# Tuning a minibinder against ketohydroxyglutarate aldolase

The target is ketohydroxyglutarate aldolase from Cyanobacteriota.

Target sequence: MSEVNLSVLVKDQYRERILEVVAALQADGMKVEQLMEQIGVIAGSIDSTKLAGIERIEGVSAVELAQGYQLEPPTSEIQ

Starting binder: NKLHSSDGNIKFVVNAIKRDGRIIFFLYIEVKNPDLSDEEFIERLTILADKIFGKLSPEMQILLIEMVERAKELGKKKFLEEGNSFYIEVPIQ

Here is the predicted structure of the unmutated complex.
Amino acid sequence: MSEVNLSVLVKDQYRERILEVVAALQADGMKVEQLMEQIGVIAGSIDSTKLAGIERIEGVSAVELAQGYQLEPPTSEIQ
Amino acid sequence: NKLHSSDGNIKFVVNAIKRDGRIIFFLYIEVKNPDLSDEEFIERLTILADKIFGKLSPEMQILLIEMVERAKELGKKKFLEEGNSFYIEVPIQ
Repeated sequence: MSEVNLSVLVKDQYRERILEVVAALQADGMKVEQLMEQIGVIAGSIDSTKLAGIERIEGVSAVELAQGYQLEPPTSEIQ
Repeated sequence: NKLHSSDGNIKFVVNAIKRDGRIIFFLYIEVKNPDLSDEEFIERLTILADKIFGKLSPEMQILLIEMVERAKELGKKKFLEEGNSFYIEVPIQ
């Protein structure tokens, strides 16, 4: 199973307690990269096998898988 | 050596999420090499941005331009410390 990027929308009633939602996400295996407090979005990555647990966390309104684009690490082929 | 500790990997992450009759488009970057110089960071960010630009929606293209310009303005350290997530919210048609 591979790592996937995802975004989590926080329920309106949990926005003032968004750090509690962040902690719960991290405890369930999410690596949190960005916290967009103004719009109630927490973004990062997780092992795909743990994704279902994220959807059940208190305060989570929605979970959306994201697309990632990257360069290869600086290697001989990039030079 | 492809797995050298200074491999400078930069990853754009893009998403769209529905909320209350609107779509939030957003992007941010992940940087795995903290030792990149400002020049190397901007160069790689620009190369990646050029590579993916045509694959993005118009909304995401706007955000990508804003991100690159902000990073050039602030430099790597301040850009990463002040947050590097950009978003726009539009009504659903």

Every structure here, and every verdict on whether a mutation strengthens, weakens or preserves binding, is computed rather than measured.

## The binder's strands

Round 1 tries p.Lys18Glu, and with it in place the binder is predicted to match the baseline, which for now is the starting design. Position 18 sits on the binder's first strand, where lysine and glutamate alike only graze the target's Leu9. So little contact probably explains why reversing the charge goes unnoticed. The baseline keeps Lys18.

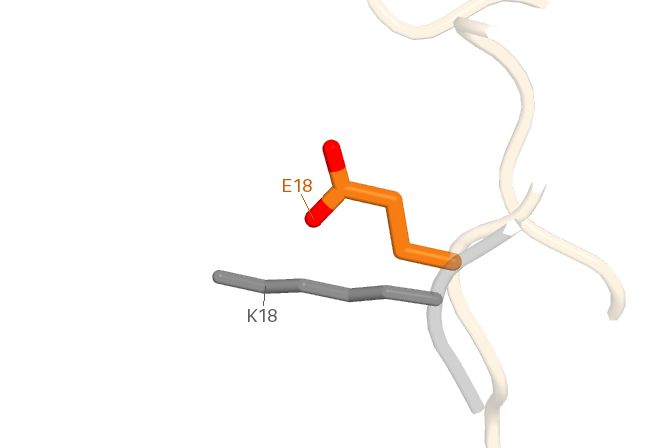
The p.Lys18Glu site, with the old side chain gray and the new one orange; target residues, blue in close-ups, are too distant to appear here. These views use one predicted model apiece and draw its polar contacts as dashes; only those that persist from model to model count as bonds in the text.

Round 2 brings p.Phe12Arg, which severely impairs predicted binding. The binder's Phe12, also on the first strand, forms a backbone-to-backbone hydrogen bond with the target's Tyr69, while the arginine variant cannot be placed reliably on the target. Arginine has the same backbone groups, so the trouble likely lies in putting a long, charged side chain where a hydrophobic one was. Phe12 stays.

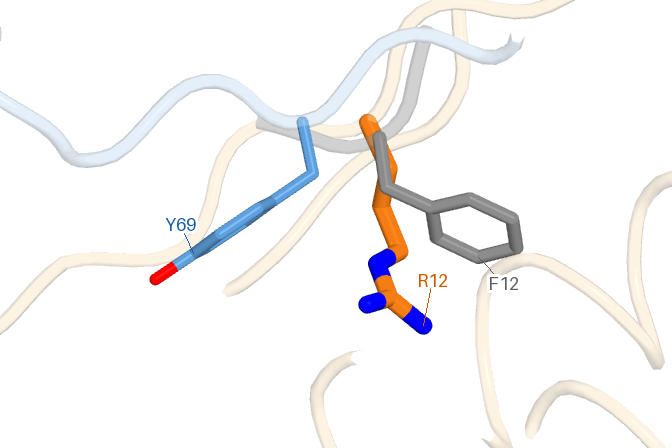
The p.Phe12Arg mutation beside the target's Tyr69.

In round 3, p.Asp7Gly/p.Tyr87Arg is a major setback for modelled binding. In the baseline, the loop residue Asp7 just brushes the target's Pro73 and Pro74, and Tyr87 on the third strand rests against the target's Ile39. The variant has no dependable binding mode and is dropped. Losing an aromatic ring against a hydrophobic side chain is a plausible cause, though a more flexible loop could also contribute.

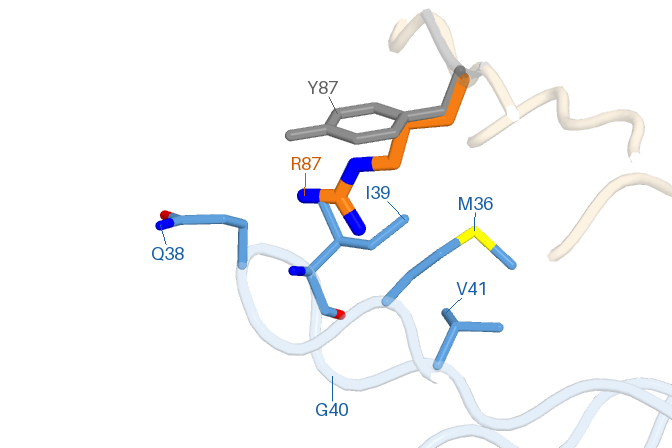
The p.Tyr87Arg mutation, overlaid on the earlier design's pose, with the target's Met36, Gln38, Ile39 and Val41.

The computed outcome for p.Tyr28Asn in round 4 is a large loss against the baseline. From the binder's second strand, Tyr28 lies against the target's Glu33, Gln34 and Ala43 and hydrogen-bonds to the backbone of its Gly44. No convincing complex emerges with asparagine, which can form hydrogen bonds but presumably lacks the reach and broad surface needed here. Tyr28 is retained.

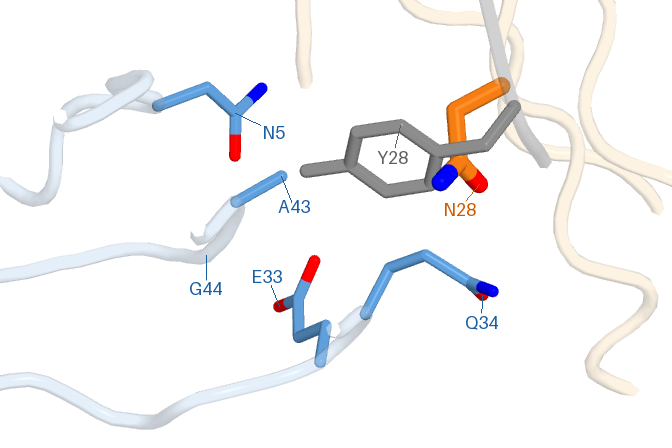
The p.Tyr28Asn mutation among the target's Glu33, Gln34, Ala43 and Gly44.

With p.Lys11Ala/p.Leu48Val introduced in round 5, predicted affinity falls. The binder's Lys11, on the first strand, hydrogen-bonds to the target's Asn5 and touches its Gly68 and Gln70. Leu48, on the binder's first helix, nestles against the target's Tyr69, Gln70 and Leu71. Both mutations shorten a contacting side chain, so either could be responsible, and the variant's placement is too uncertain to say more. Neither is kept.

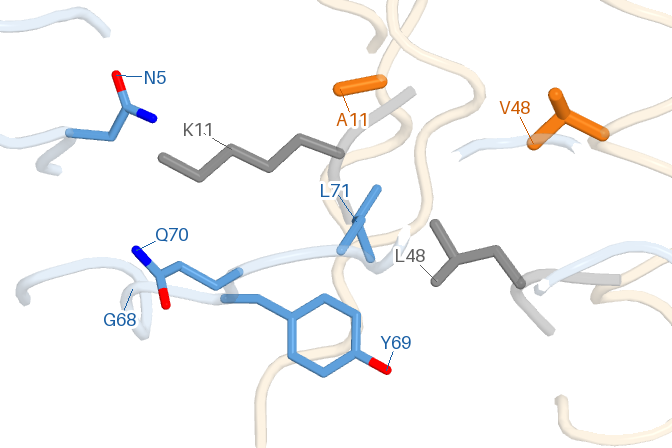
The p.Lys11Ala/p.Leu48Val pair with the target's Asn5 and Gly68 through Leu71.

Round 6 combines p.Val14His/p.Asn15Leu/p.Tyr87Asp, and this binder is expected to fall far short of the baseline. The binder's Val14 pairs its backbone with the target's Gln67 and touches its Tyr69. Next door, Asn15 hydrogen-bonds to the target's Ser7 and Glu64 backbone, which a leucine side chain cannot do. Aspartate at binder position 87 swaps a ring for a charge beside the target's Ile39. Any of these could explain why no trustworthy pose is found, and the baseline stands.

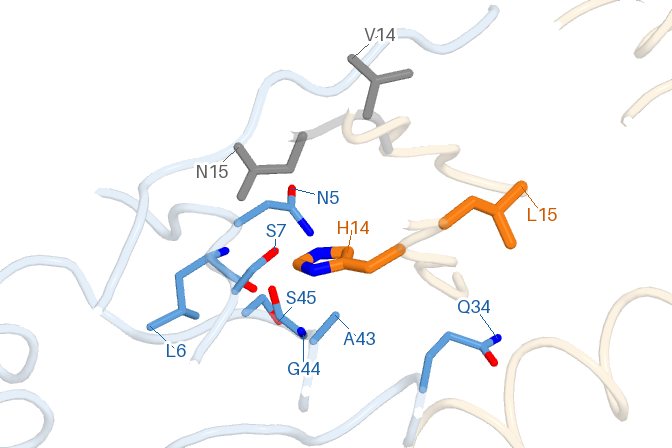
The p.Val14His/p.Asn15Leu mutations, overlaid on the earlier design's pose, near the target's Asn5, Ser7, Gln34 and Ala43.

## Around the target's Leu9, Glu33 and Ile39

Introduced in round 7, p.Ile17Phe greatly improves predicted binding. Isoleucine at this first-strand position reaches the target's Leu9 and Glu64. Phenylalanine keeps both and adds the target's Ser7, Val8, Val41, Ala62 and Val63, suggesting that the larger ring covers a mostly hydrophobic patch that isoleucine leaves underused.

Other contacts adjust too. The binder's Asn15, Phe26 and Tyr87 gain packing against the target's Ser7, Ile39 and Gln38, respectively, while its Lys11 and Val14 lose touch with the target's Gly68 and Tyr69. This variant becomes the baseline.

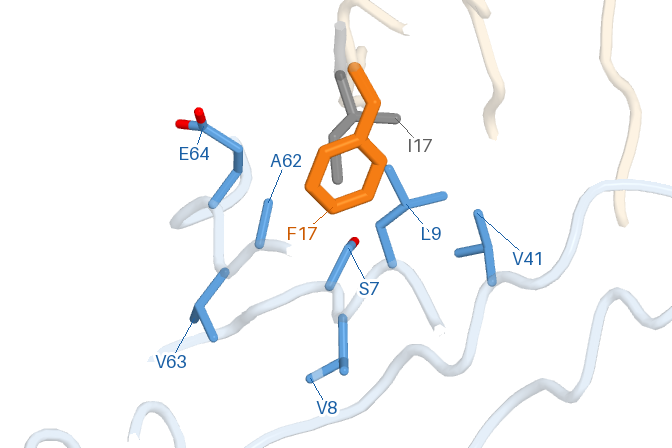
The p.Ile17Phe mutation with the target's Ser7 through Leu9, Val41, and Ala62 through Glu64.

In round 8, p.Phe12Ile/p.Glu30Thr is an improvement for modelled binding. The binder's Ile12 preserves the backbone bond to the target's Tyr69 but gives up phenylalanine's packing there. On the second strand, the binder's Glu30 sits close to the target's Glu33, another negative charge, and threonine keeps that contact while being neutral. Relief of repulsion is a reasonable explanation, although neither mutation is tested alone. Both are carried forward.

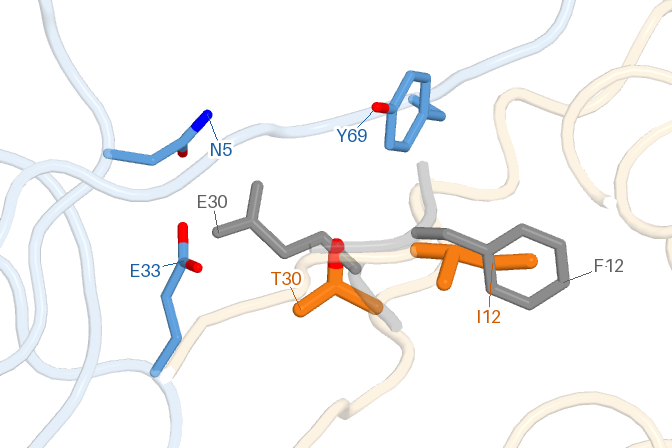
The p.Phe12Ile/p.Glu30Thr pair with the target's Asn5, Glu33 and Tyr69.

For p.Ala16Ser/p.Tyr87Pro in round 9, the predicted result is a heavy loss. The binder's Ala16 hardly meets the target's Glu64, and serine makes no lasting contact. The binder's Tyr87 lies across the target's Met36, Gln38 and Ile39 and hydrogen-bonds to that glutamine, whereas proline retains only Ile39. Proline also lacks the backbone NH used in strand pairing, so it may distort the sheet, which would fit the contacts lost at the binder's Asn15 and Phe17. The pair is set aside.

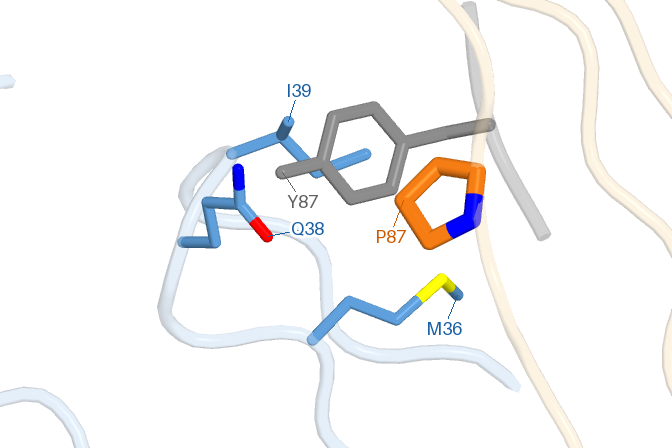
The p.Tyr87Pro mutation facing the target's Met36, Gln38 and Ile39.

## The strand pairing at the target's Gln67 and Tyr69

With p.Asp7Leu/p.Ile12Phe/p.Val14Thr in round 10, computed affinity drops. The binder's position 7 stays at the fringe, near the target's Pro73. Its positions 12 and 14 keep their backbone bonds to the target's Tyr69 and Gln67, and phenylalanine regains packing on the tyrosine. These contacts do not explain the decline, and the baseline is unchanged.

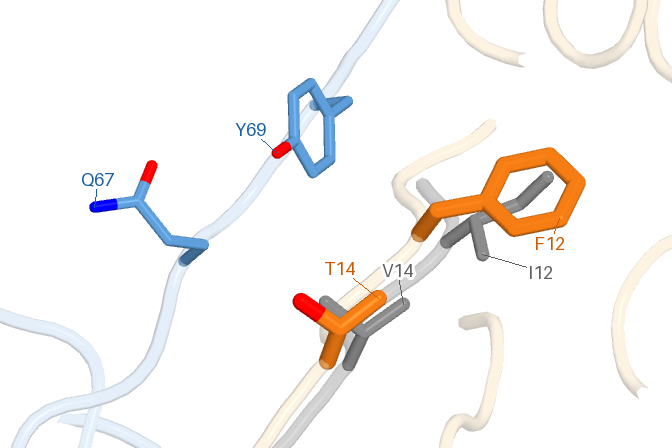
The p.Ile12Phe/p.Val14Thr mutations opposite the target's Gln67 and Tyr69.

Round 11 installs p.Val14Phe/p.Asn15Tyr/p.Thr30Tyr, and the binder is predicted to underperform the baseline by a wide margin. Each new ring finds partners: Phe14 meets the target's Tyr69, Tyr15 reaches its Leu6 and Ala43, and Tyr30 hydrogen-bonds to its Lys31. But the hydrogen bonds of the binder's Asn15 disappear, the pose shifts, and the binder's Phe17 loses the target's Ser7, Val8 and Ala62. The added bulk seems to buy new contacts at the expense of better ones, and none of it is kept.

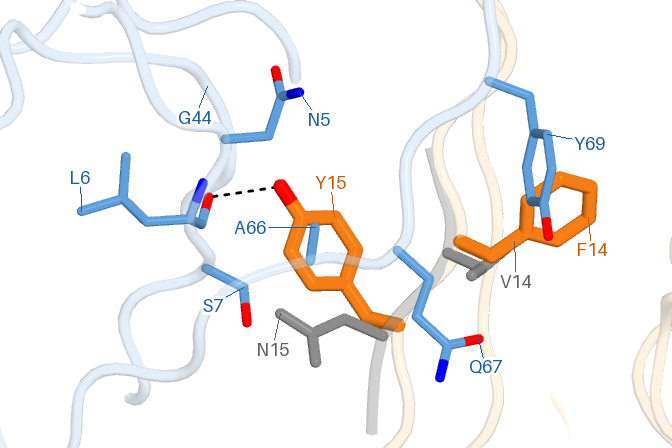
The p.Val14Phe/p.Asn15Tyr mutations with the target's Leu6, Ser7, Ala66, Gln67 and Tyr69.

When introduced in round 12, p.Ile12Ala/p.Tyr28Val sharply impairs modelled binding. The binder's Ala12 still makes the backbone bond to the target's Tyr69. Its Val28 holds only the target's Gln34, giving up tyrosine's hydrogen bond to Glu33 and its packing on Glu33 and Ala43. Round 4 makes the missing ring the likelier culprit, though trimming position 12 may add to the cost. The variant is discarded.

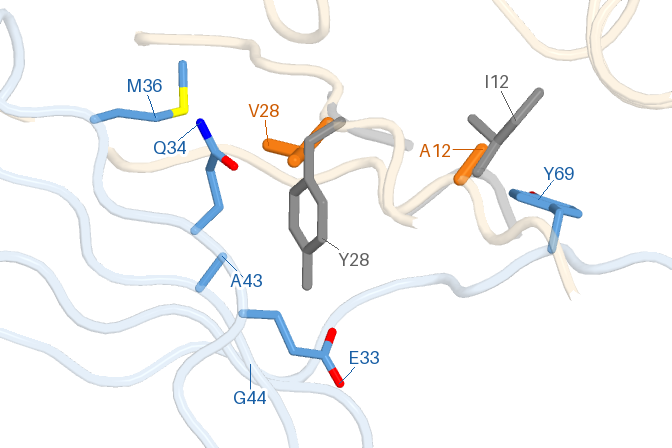
The p.Ile12Ala/p.Tyr28Val pair with the target's Glu33, Gln34, Met36, Ala43 and Tyr69.

In round 13, p.Val14Thr/p.Leu27Met/p.Arg44Glu is a step forward for predicted binding. The binder's Thr14, branched like valine and similarly suited to a strand, keeps the backbone bond to the target's Gln67 and picks up contact with its Tyr69. On the binder's second strand, neither Leu27 nor Met27 consistently touches the target, and on its helix, Glu44 leans on the target's Leu71 as arginine does. The source of the gain is unclear, especially since threonine also appears in round 10's losing combination. All three mutations join the baseline.

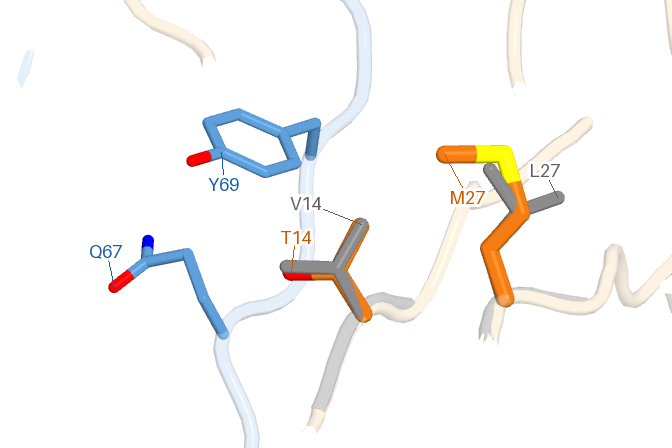
The p.Val14Thr/p.Leu27Met mutations with the target's Gln67 and Tyr69.

## The binder's second strand and loops

The computed outcome for p.Tyr28Thr in round 14 is a steep loss relative to this baseline. Threonine still touches the target's Gln34 and Met36, but tyrosine's hydrogen bond to the target's Glu33 is gone, along with its packing there and on Ala43. The binder's Thr30 and Ser85 also lose contacts. Asparagine, valine and threonine are all much smaller than tyrosine, which suggests that this site needs the ring's size and reach. Tyr28 stays.

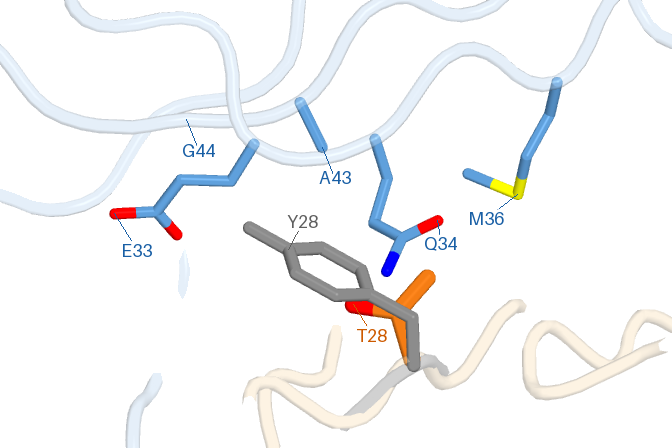
The p.Tyr28Thr mutation among the target's Glu33, Gln34, Met36 and Ala43.

With p.Asp7Ser/p.Ala16Ser in round 15, expected affinity holds steady. The binder's new Ser7 settles against the target's Leu71, while its Ser16, like alanine, only skims the target's Glu64. The pair is not adopted, but tolerance of serine here points to proline as the main problem in round 9.

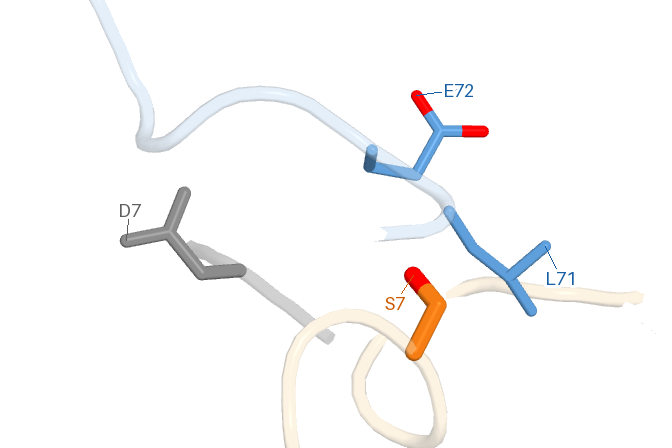
The p.Asp7Ser mutation near the target's Leu71 and Glu72, with the old binder overlaid on the new pose.

With p.Ile12Phe/p.Gly83Asn in place for round 16, the binder is predicted to roughly equal the baseline. Its Phe12 adds packing to the backbone bond with the target's Tyr69, and its loop residue Asn83 brushes the target's Gln34 and Met36, where glycine has no regular contact. Nearby, the binder's Thr30 gains a hydrogen bond to the target's Glu33 while its Asn84 loses one to the target's Gln34. These small trades may cancel, and the baseline stands.

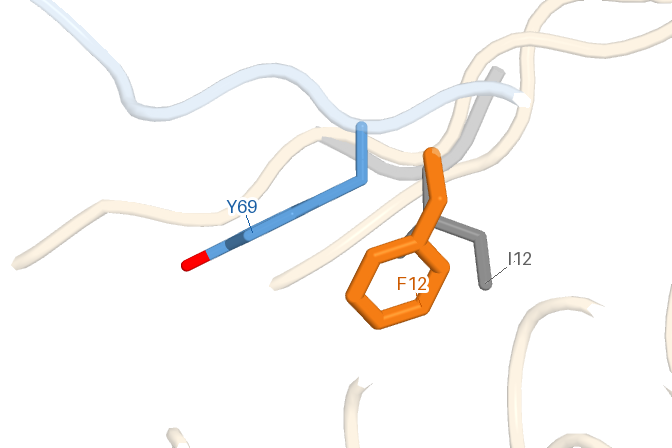
The p.Ile12Phe mutation beside the target's Tyr69.

In round 17, p.Ile12Phe/p.Ala16Ser/p.Ile29Met is a neutral change for modelled binding. The binder's position 12 keeps its backbone bond to the target's Tyr69, and position 16 remains only marginally in touch with the target's Glu64. Binder position 29, on the second strand, has no persistent target contact with either side chain. The tie fits an essentially unchanged interface, and these mutations are left out.

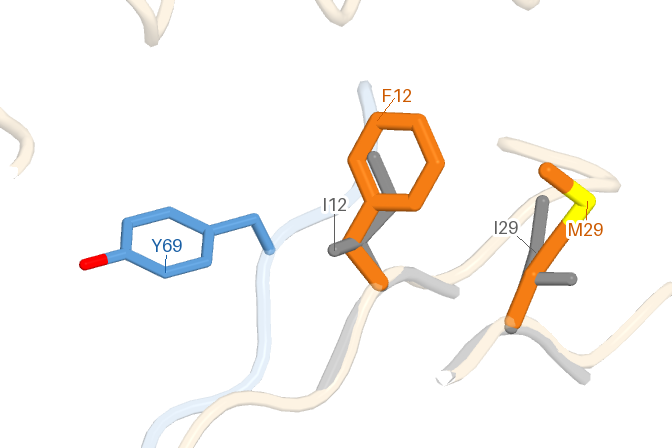
The p.Ile12Phe/p.Ile29Met mutations with the target's Tyr69.

## The whole interface

The best design is the round 13 variant, carrying p.Phe12Ile/p.Val14Thr/p.Ile17Phe/p.Leu27Met/p.Glu30Thr/p.Arg44Glu. It is predicted to bind far better than the start, and its interface is modelled with confidence.

Final binder: NKLHSSDGNIKIVTNAFKRDGRIIFFMYITVKNPDLSDEEFIEELTILADKIFGKLSPEMQILLIEMVERAKELGKKKFLEEGNSFYIEVPIQ

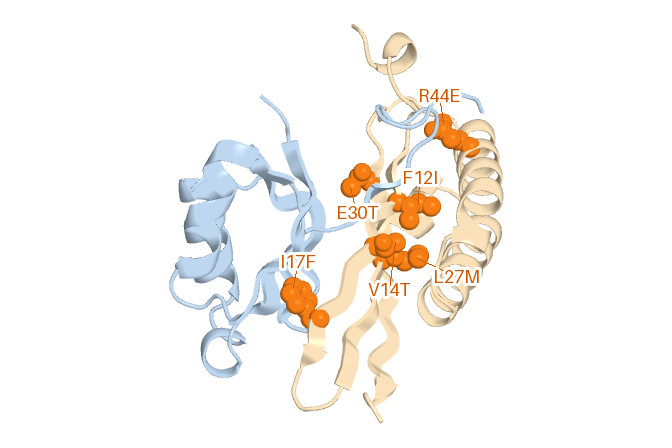
The final complex, with the target pale blue, the binder pale orange and the side chains that differ from the start as orange spheres.

The predictions favor a binder that presents aromatic side chains from its strands. Phenylalanine at position 17, covering the patch around the target's Leu9, Val41 and Val63, is the one gain traceable to a single mutation. Tyrosine at position 28 combines broad packing with a hydrogen bond to the target's Glu33. Tyr87 joins the binder's untested Phe26 against the target's Ile39, and every variant replacing Tyr87 fares much worse, though always alongside other mutations.

Along the binder's first strand, positions 12 and 14 pair by backbone with the target's Tyr69 and Gln67. The favored designs have hydrophobic isoleucine or phenylalanine at 12, compact threonine or valine at 14, and a hydrogen-bonding asparagine at 15. They also keep Lys11 and Leu48, and place a small, neutral residue at 30 beside the target's Glu33, though that evidence comes from combined mutations. Binder positions 16, 18, 29 and 83 tolerate the substitutions seen in the tied rounds.

The predictions argue against shrinking the binder's Tyr28, putting arginine at 12, or placing a charge or proline at 87. They also disfavor crowding positions 14, 15 and 30 with large rings all at once, which appears to pull Phe17 partly off its patch.